Shaping a minibinder for the helical surface of ENY2

The helices of ENY2, a transcription and mRNA export factor, present hydrophobic side chains interspersed with lysines and arginines. A binder has to cover the oily patches while leaving the charged groups access to water or a polar partner. Here a 63-residue minibinder with three helices faces that problem.

The target sequence: MEIRYVIILLLAVSRAYGQQKLRDEQVKETINQKLIESGEKERLKEILRQKLVECGWRDEMRMYCKELIKTKGIDQITVDDLVDEITPKGRSSVPDSIKADMLERIRLFLEASS

The starting binder: MSKKILKKILRLFDLNSPKFPKKFAKEFKKRKKEAKKKGLKVSIDDIIVDTVFEVLINLLDEL

Backbone model:
Amino acid sequence: MEIRYVIILLLAVSRAYGQQKLRDEQVKETINQKLIESGEKERLKEILRQKLVECGWRDEMRMYCKELIKTKGIDQITVDDLVDEITPKGRSSVPDSIKADMLERIRLFLEASS
Amino acid sequence: MSKKILKKILRLFDLNSPKFPKKFAKEFKKRKKEAKKKGLKVSIDDIIVDTVFEVLINLLDEL
């Protein structure tokens, strides 16, 4: 197979991938606009706040932060240290059931608005 | 609707977004500055938790 035909094939594959990525972004923008216009995005944010407080996420994070500050010393902690320590803890503390519930609510909203 | 799009939306809750570290740093500095400017006696752990909380919730704005 000649090198120029390989290059042409790679360019064609690259173009097709870019077109699919553009369509995905347009669908995301449409979903976002539906959520904003209906007020559902703000309702979802309120529900998420309530669920995180109710499941104890905020209390667990506060206890973790207090221990981190006590161990490291408040004067020795940088913003980069906080990002490195807090991000994995915050992520691991969100129950999968809350993530699934939020996704289900978005799915049902989109099905009803179609 | 497409399951692929719903999975992309769900990734926003994972905190594993490459945008989360920068958003956290910006929001944390903002809340810390506001607390000092207003003379509020808010513990640093409260500022940290409120920052993560706000950034996580506002990832819904990034759809």
């Amino acid at each position: 197979m000649e090198i120029r035909y390989v290059i042409i094939l790679l360019l064609a594959v690259s173009r097709a991938y870019g077109q699919q990525k553009l369509r995905d972004e347009q669908v995301k923008e449409t979903i976002n606009q539906k959520l904003i216009e209906s007020g559902e995005k703000e309702r979802l944010k309120e529900i998420l706040r309530q669920k995180l407080v109710e499941c104890g996420w905020r209390d667990e994070m506060r206890m973790y932060c207090k221990e981190l500050i006590k161990t490291k010393g408040i004067d020795q902690i940088t913003v980069d240290d906080l990002v490195d320590e807090i991000t994995p803890k915050g992520r691991s503390s969100v129950p999968d059931s809350i993530k699934a519930d939020m996704l289900e609510r978005i799915r049902l909203f989109l099905e009803a608005s179609s | 609707m497409s399951k692929k799009i719903l999975k992309k939306i769900l990734r926003l809750f994972d905190l594993n977004s490459p945008k989360f570290p920068k958003k956290f740093a910006k929001e944390f500095k903002k809340r810390k500055k506001e607390a000092k400017k207003k003379g509020l006696k808010v513990s640093i752990d409260d500022i940290i938790v409120d920052t993560v909380f706000e950034v996580l919730i506002n990832l819904l704005d990034e759809l």

All structures and effects are computed rather than measured, with each outcome resting on how a prediction model scores the interface. Each design is built on, and compared with, the best one so far, called the reference.

1. V49A and L56Y, both in helix 3, give higher predicted affinity and are carried forward. Alanine keeps valine's contact with target R62 but gives up M61 and C65. Where leucine only grazes target L52 and V94, tyrosine rests against both, plus L48 and W57. The ring plausibly fills this hydrophobic patch better, though neither change is tested alone.

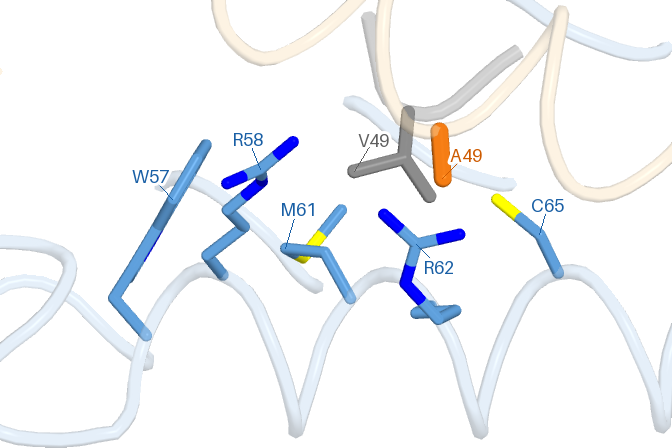
V49A beside target W57, R58, M61, R62 and C65, with the old side chain gray, the new one orange and target residues blue. The close-ups each come from a single predicted structure, whose polar contacts are dashed; the text follows the consensus of the predictions, so the two can differ.

2. F13L, in helix 1, ranks far higher and becomes the reference. Both side chains touch target K99 and M102, but leucine exchanges target L48 for L103, which binder L6 now meets too. A smaller, branched side chain may let this helix settle more comfortably.

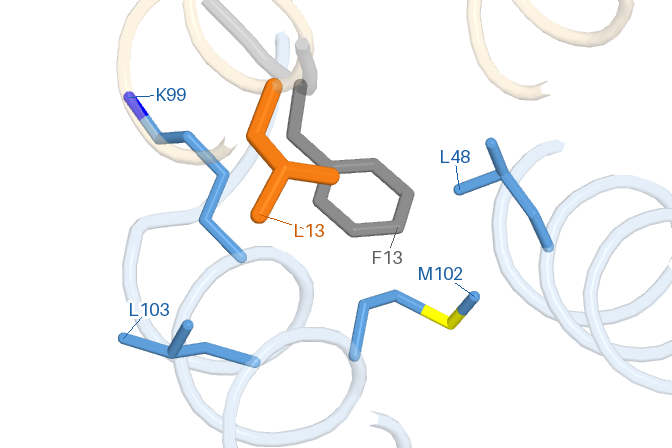
F13L among target L48, K99, M102 and L103.

3. N16K, in the loop after helix 1, is expected to enhance affinity and is kept. Asparagine's hydrogen bond to target R91 gives way to lysine lying against that residue. Two positive side chains make an unlikely pair, and the contacts do not clearly explain the gain.

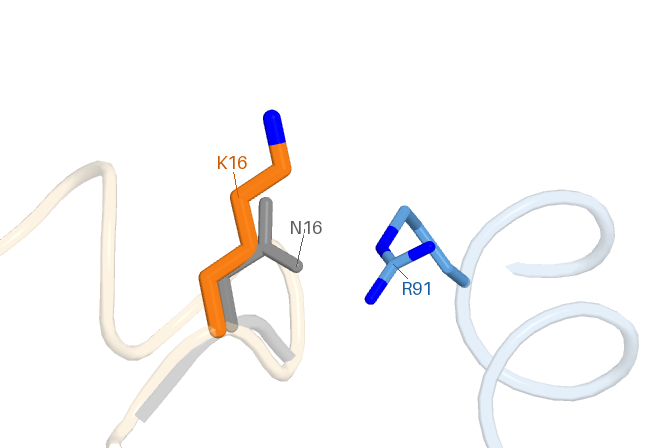
N16K next to target R91.

4. With I57Y and N58G in helix 3, predicted affinity is far lower. In the reference, I57 nestles against target K45, L48 and R49, while N58 hydrogen-bonds to that same lysine. The variant cannot be placed reliably. Tyrosine may crowd the site, while glycine removes the bonding side chain and tends to loosen helices.

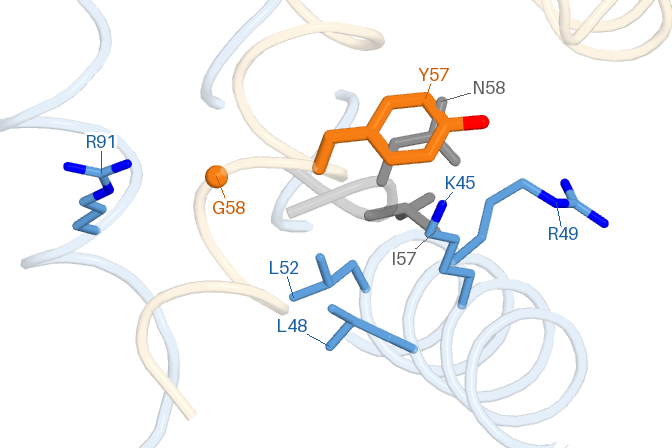
I57Y and N58G with target K45, L48, R49, L52 and R91.

5. P21I in helix 2 and L60D in helix 3 make a design that is far inferior by the score. Beforehand, the proline touches target V83 and the leucine lies against target L44 and K45; afterward, the binding geometry is uncertain. Putting a carboxylate in a hydrophobic contact is probably costly, but replacing the proline could also matter.

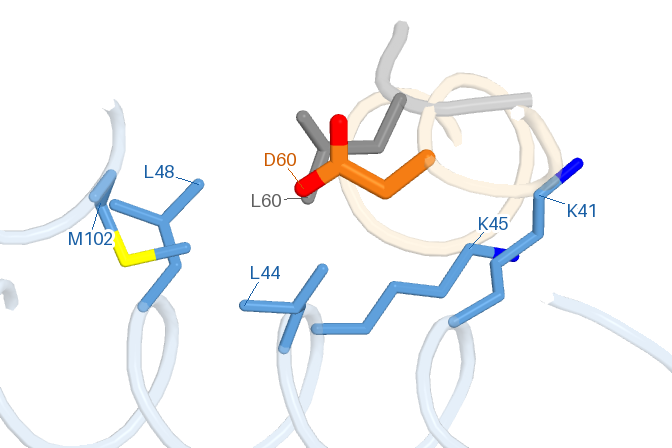
L60D, overlaid on the reference pose, near target K41, L44, K45, L48 and M102.

6. L13E in helix 1, together with L63V at the C-terminus, ranks far lower. The reference sets L13 against target K99 and M102, and L63 against target L35. No dependable complex emerges for the variant. Glutamate may be a poor substitute for nonpolar packing even beside a lysine, although the shorter valine could share the blame.

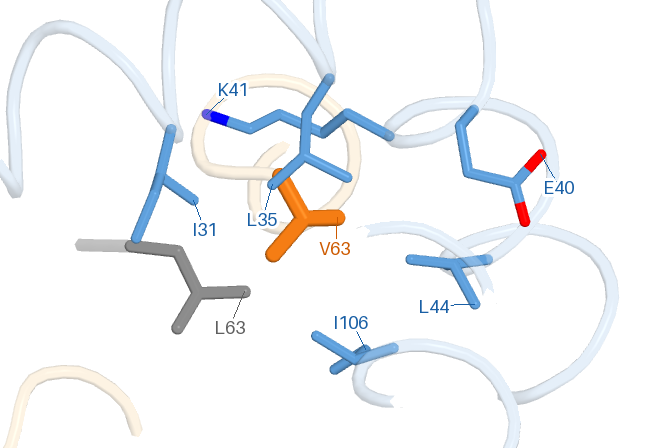
L63V, placed on the reference pose, with target I31, L35, E40, K41, L44 and I106.

7. A25M, in helix 2, is expected to reduce affinity sharply. Alanine hardly reaches target V79, whereas methionine makes full contact, and binder L15 gains contact with target R91. These added contacts do not explain the loss, a reminder that touching more of the target is no guarantee of improvement.

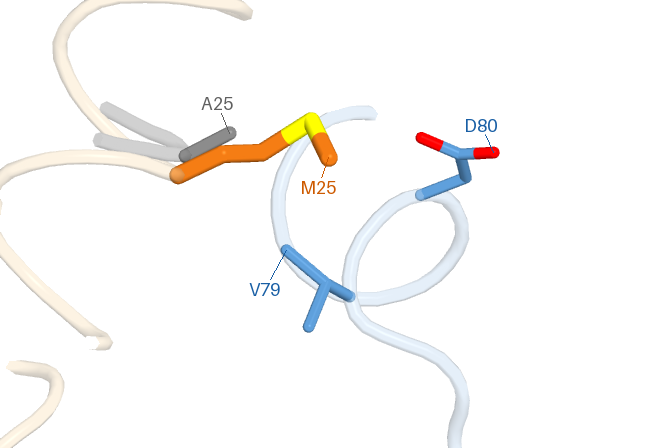
A25M beside target V79 and D80.

8. The loop change L15N leaves predicted affinity much lower. Leucine's packing against target G90 is replaced by a backbone hydrogen bond with target R91, while binder F20 and I48 pick up target T87 and I86, respectively. Glycine leaves an open spot on a helix surface, which a hydrophobic side chain probably covers better than an amide.

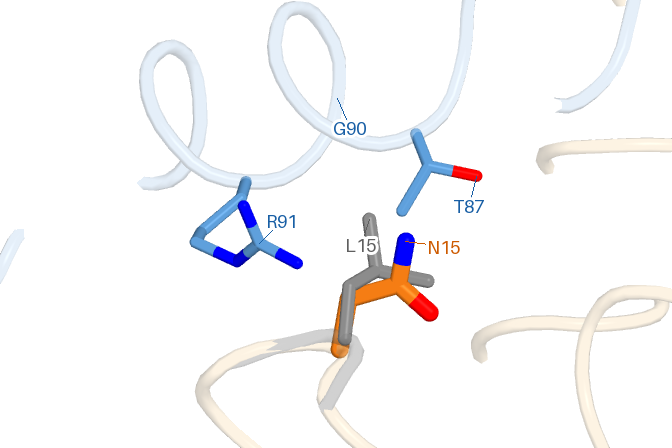
L15N with target T87, G90 and R91.

9. S2I and D14N, at opposite ends of helix 1, are superior by the score and enter the reference. Serine has no consistent partner, but isoleucine reaches target L110 and E111, and binder M1 shifts to target D24 and V27. Asparagine turns the salt bridge with target K99 into a hydrogen bond and preserves the backbone bond with target R91. The added hydrophobic contact is an appealing explanation, but either change could be responsible.

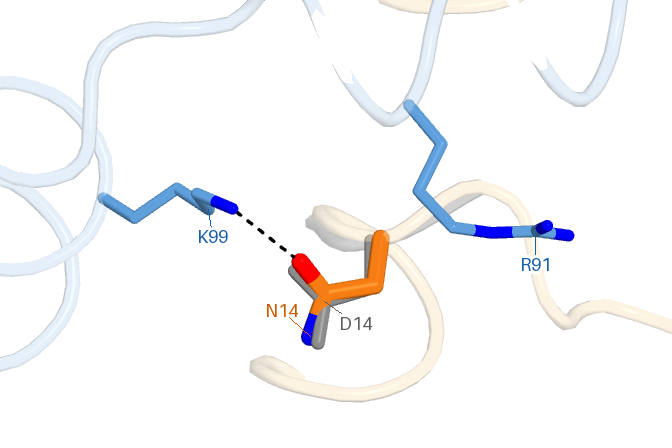
D14N with target R91 and K99.

10. I48A and L59V, in helix 3, leave predicted affinity about the same, so the reference stays. Alanine still touches target C65 and L82 but loses I69, while binder V52 gains target M61, perhaps in compensation. Neither leucine nor valine at position 59 engages the target consistently.

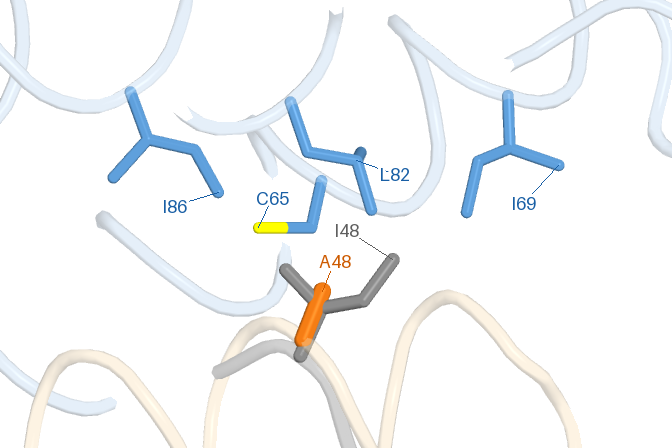
I48A among target C65, I69, L82 and I86.

11. Pairing I48A with I9T in helix 1 ranks higher, and both changes are kept. Threonine retains isoleucine's contacts with target L103 and I106, and alanine again lets go of target I69. Elsewhere, binder V52 and I57 gain target M61 and L52, respectively, and binder D61 forms a backbone hydrogen bond with target K41. Comparison with design 10 hints that threonine helps, but does not isolate it.

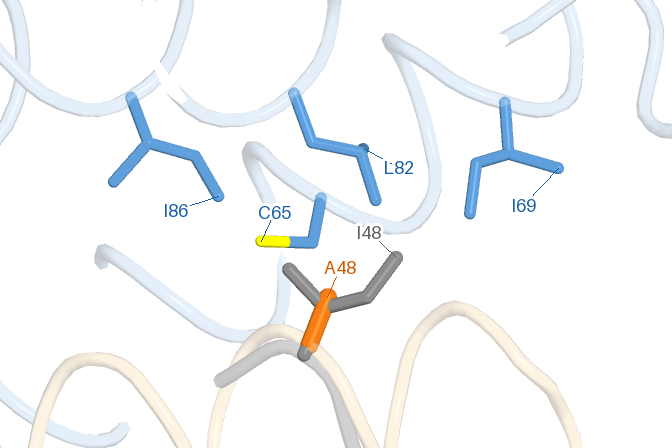
I48A, here from the design with I9T, beside target C65, I69, L82 and I86.

12. L15F in the loop and F53Y in helix 3 come out level with the reference by the score and are not kept. F15 adds target W57 to the existing G90 and R91 contacts. Y53 keeps the packing against target R49, L52, V53, W57 and R58, and hydrogen-bonds to the R49 backbone. Binder Y56 loses target W57, however, which may offset these additions.

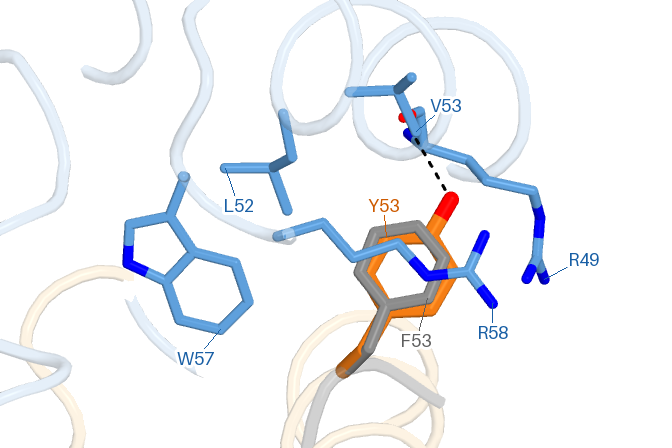
F53Y against target R49, L52, V53, W57 and R58.

13. N14D in helix 1 and D50A in helix 3 are expected to reduce affinity greatly. In the reference, N14 hydrogen-bonds with target R91 and K99, and D50 forms a salt bridge with target R62. The variant's placement is too uncertain to read. Since earlier references accommodate aspartate at 14, losing the D50 salt bridge is the likelier cause, though unproven.

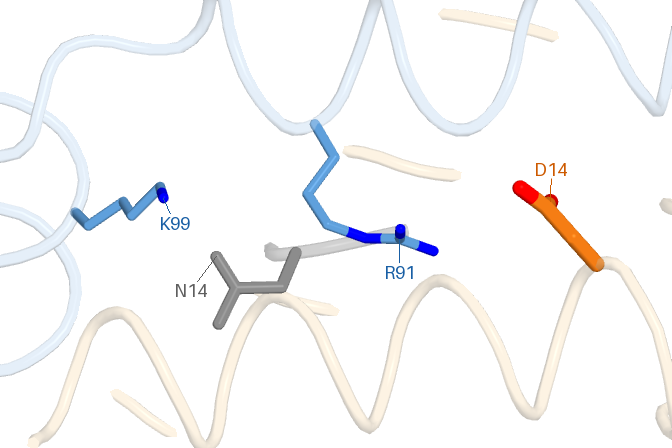
N14D, superimposed on the reference pose, with target R91 and K99.

14. A design carrying F20V in helix 2 and N58Y in helix 3 ranks far lower. The original F20 only brushes target V83 and T87, while binder N58 hydrogen-bonds to target K45. The new side chains have no trustworthy modelled position. As in design 4, replacing N58 accompanies a steep drop, suggesting that its bond matters, but both designs include another change.

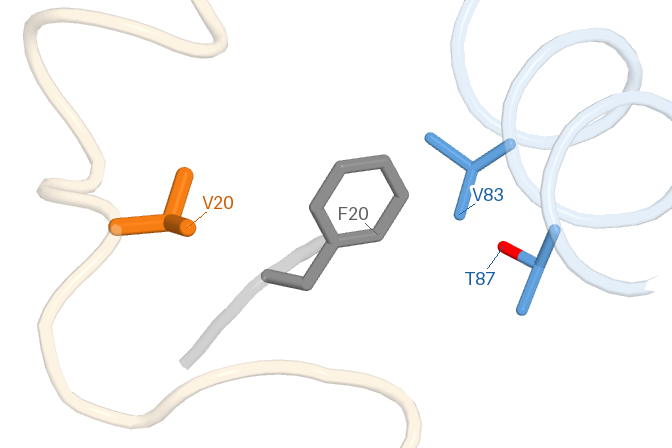
F20V, laid over the reference pose, near target V83 and T87.

15. Predicted affinity is essentially unchanged by A48I and A49S in helix 3, and the reference stands. Isoleucine regains target I69, and serine touches target R62 and C65 just as alanine does. Losses elsewhere may balance the gain: binder D50 parts from target R62, V52 from target M61, and Y56 from target W57. That the salt bridge can lapse here tempers the reading of design 13.

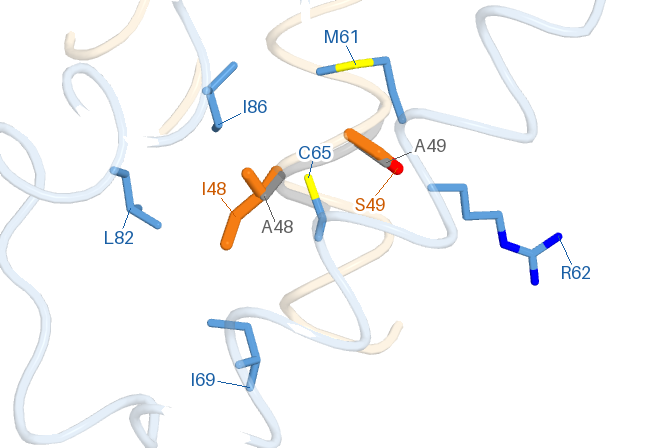
A48I and A49S with target M61, R62, C65, I69, L82 and I86.

16. D45E, in helix 3, ranks about the same and is not adopted. Both acids lie against target C65 and K66, so the extra methylene appears to fit without adding anything useful.

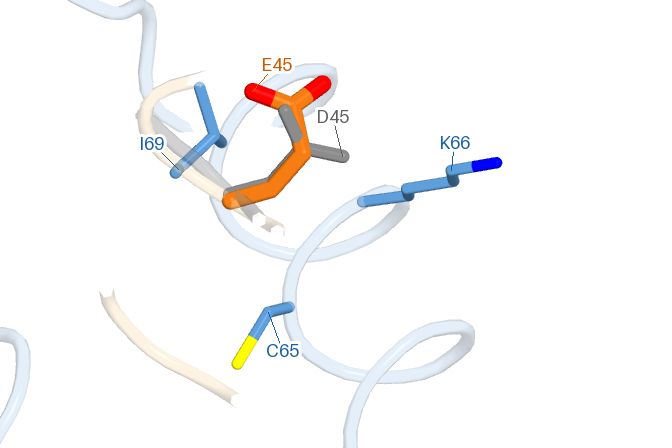
D45E beside target C65, K66 and I69.

The best overall is design 11, which carries S2I, I9T, F13L, D14N, N16K, I48A, V49A and L56Y. Its predicted affinity is far higher than the starting binder's, and its interface is modelled with confidence.

Its sequence: MIKKILKKTLRLLNLKSPKFPKKFAKEFKKRKKEAKKKGLKVSIDDIAADTVFEVYINLLDEL

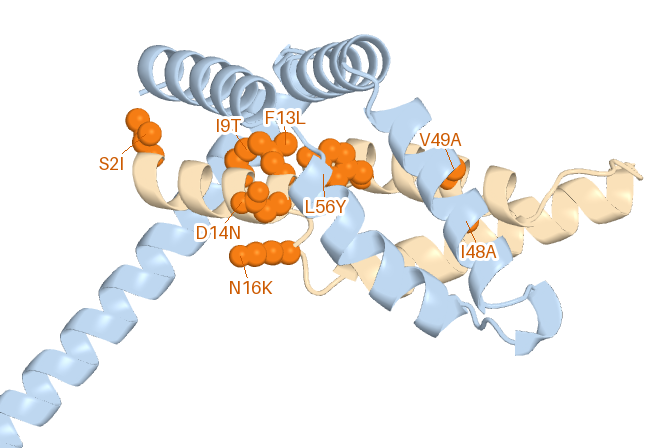
The final complex, with the target pale blue, the binder pale orange and side chains that differ from the start as orange spheres.

The predictions favor a hydrophobic stripe along binder helix 3: V52, aromatic rings at 53 and 56, I57 and L60, covering target L44, L48, L52 and W57. Alanine suffices at 48 and 49. In helix 1, aliphatic residues at 2, 5, 6, 10 and 13, with threonine at 9, face the target stretch from K99 to E111. In helix 2, P21, F24 and F28 cover the patch around target V79 and V83. The binder loop does best with leucine or phenylalanine at 15 and lysine at 16.

Around this core, the favored design offers polar partners to the target's positive charges: binder N14 for target K99, D46 and D50 for target R62, E54 for target R49, and N58 and D61 for target K45. The clearest things to avoid in the binder are methionine at 25 and asparagine at 15. On the weaker evidence of paired changes, the predictions also disfavor acids at 13 or 60, tyrosine at 57, and replacing D50 or N58.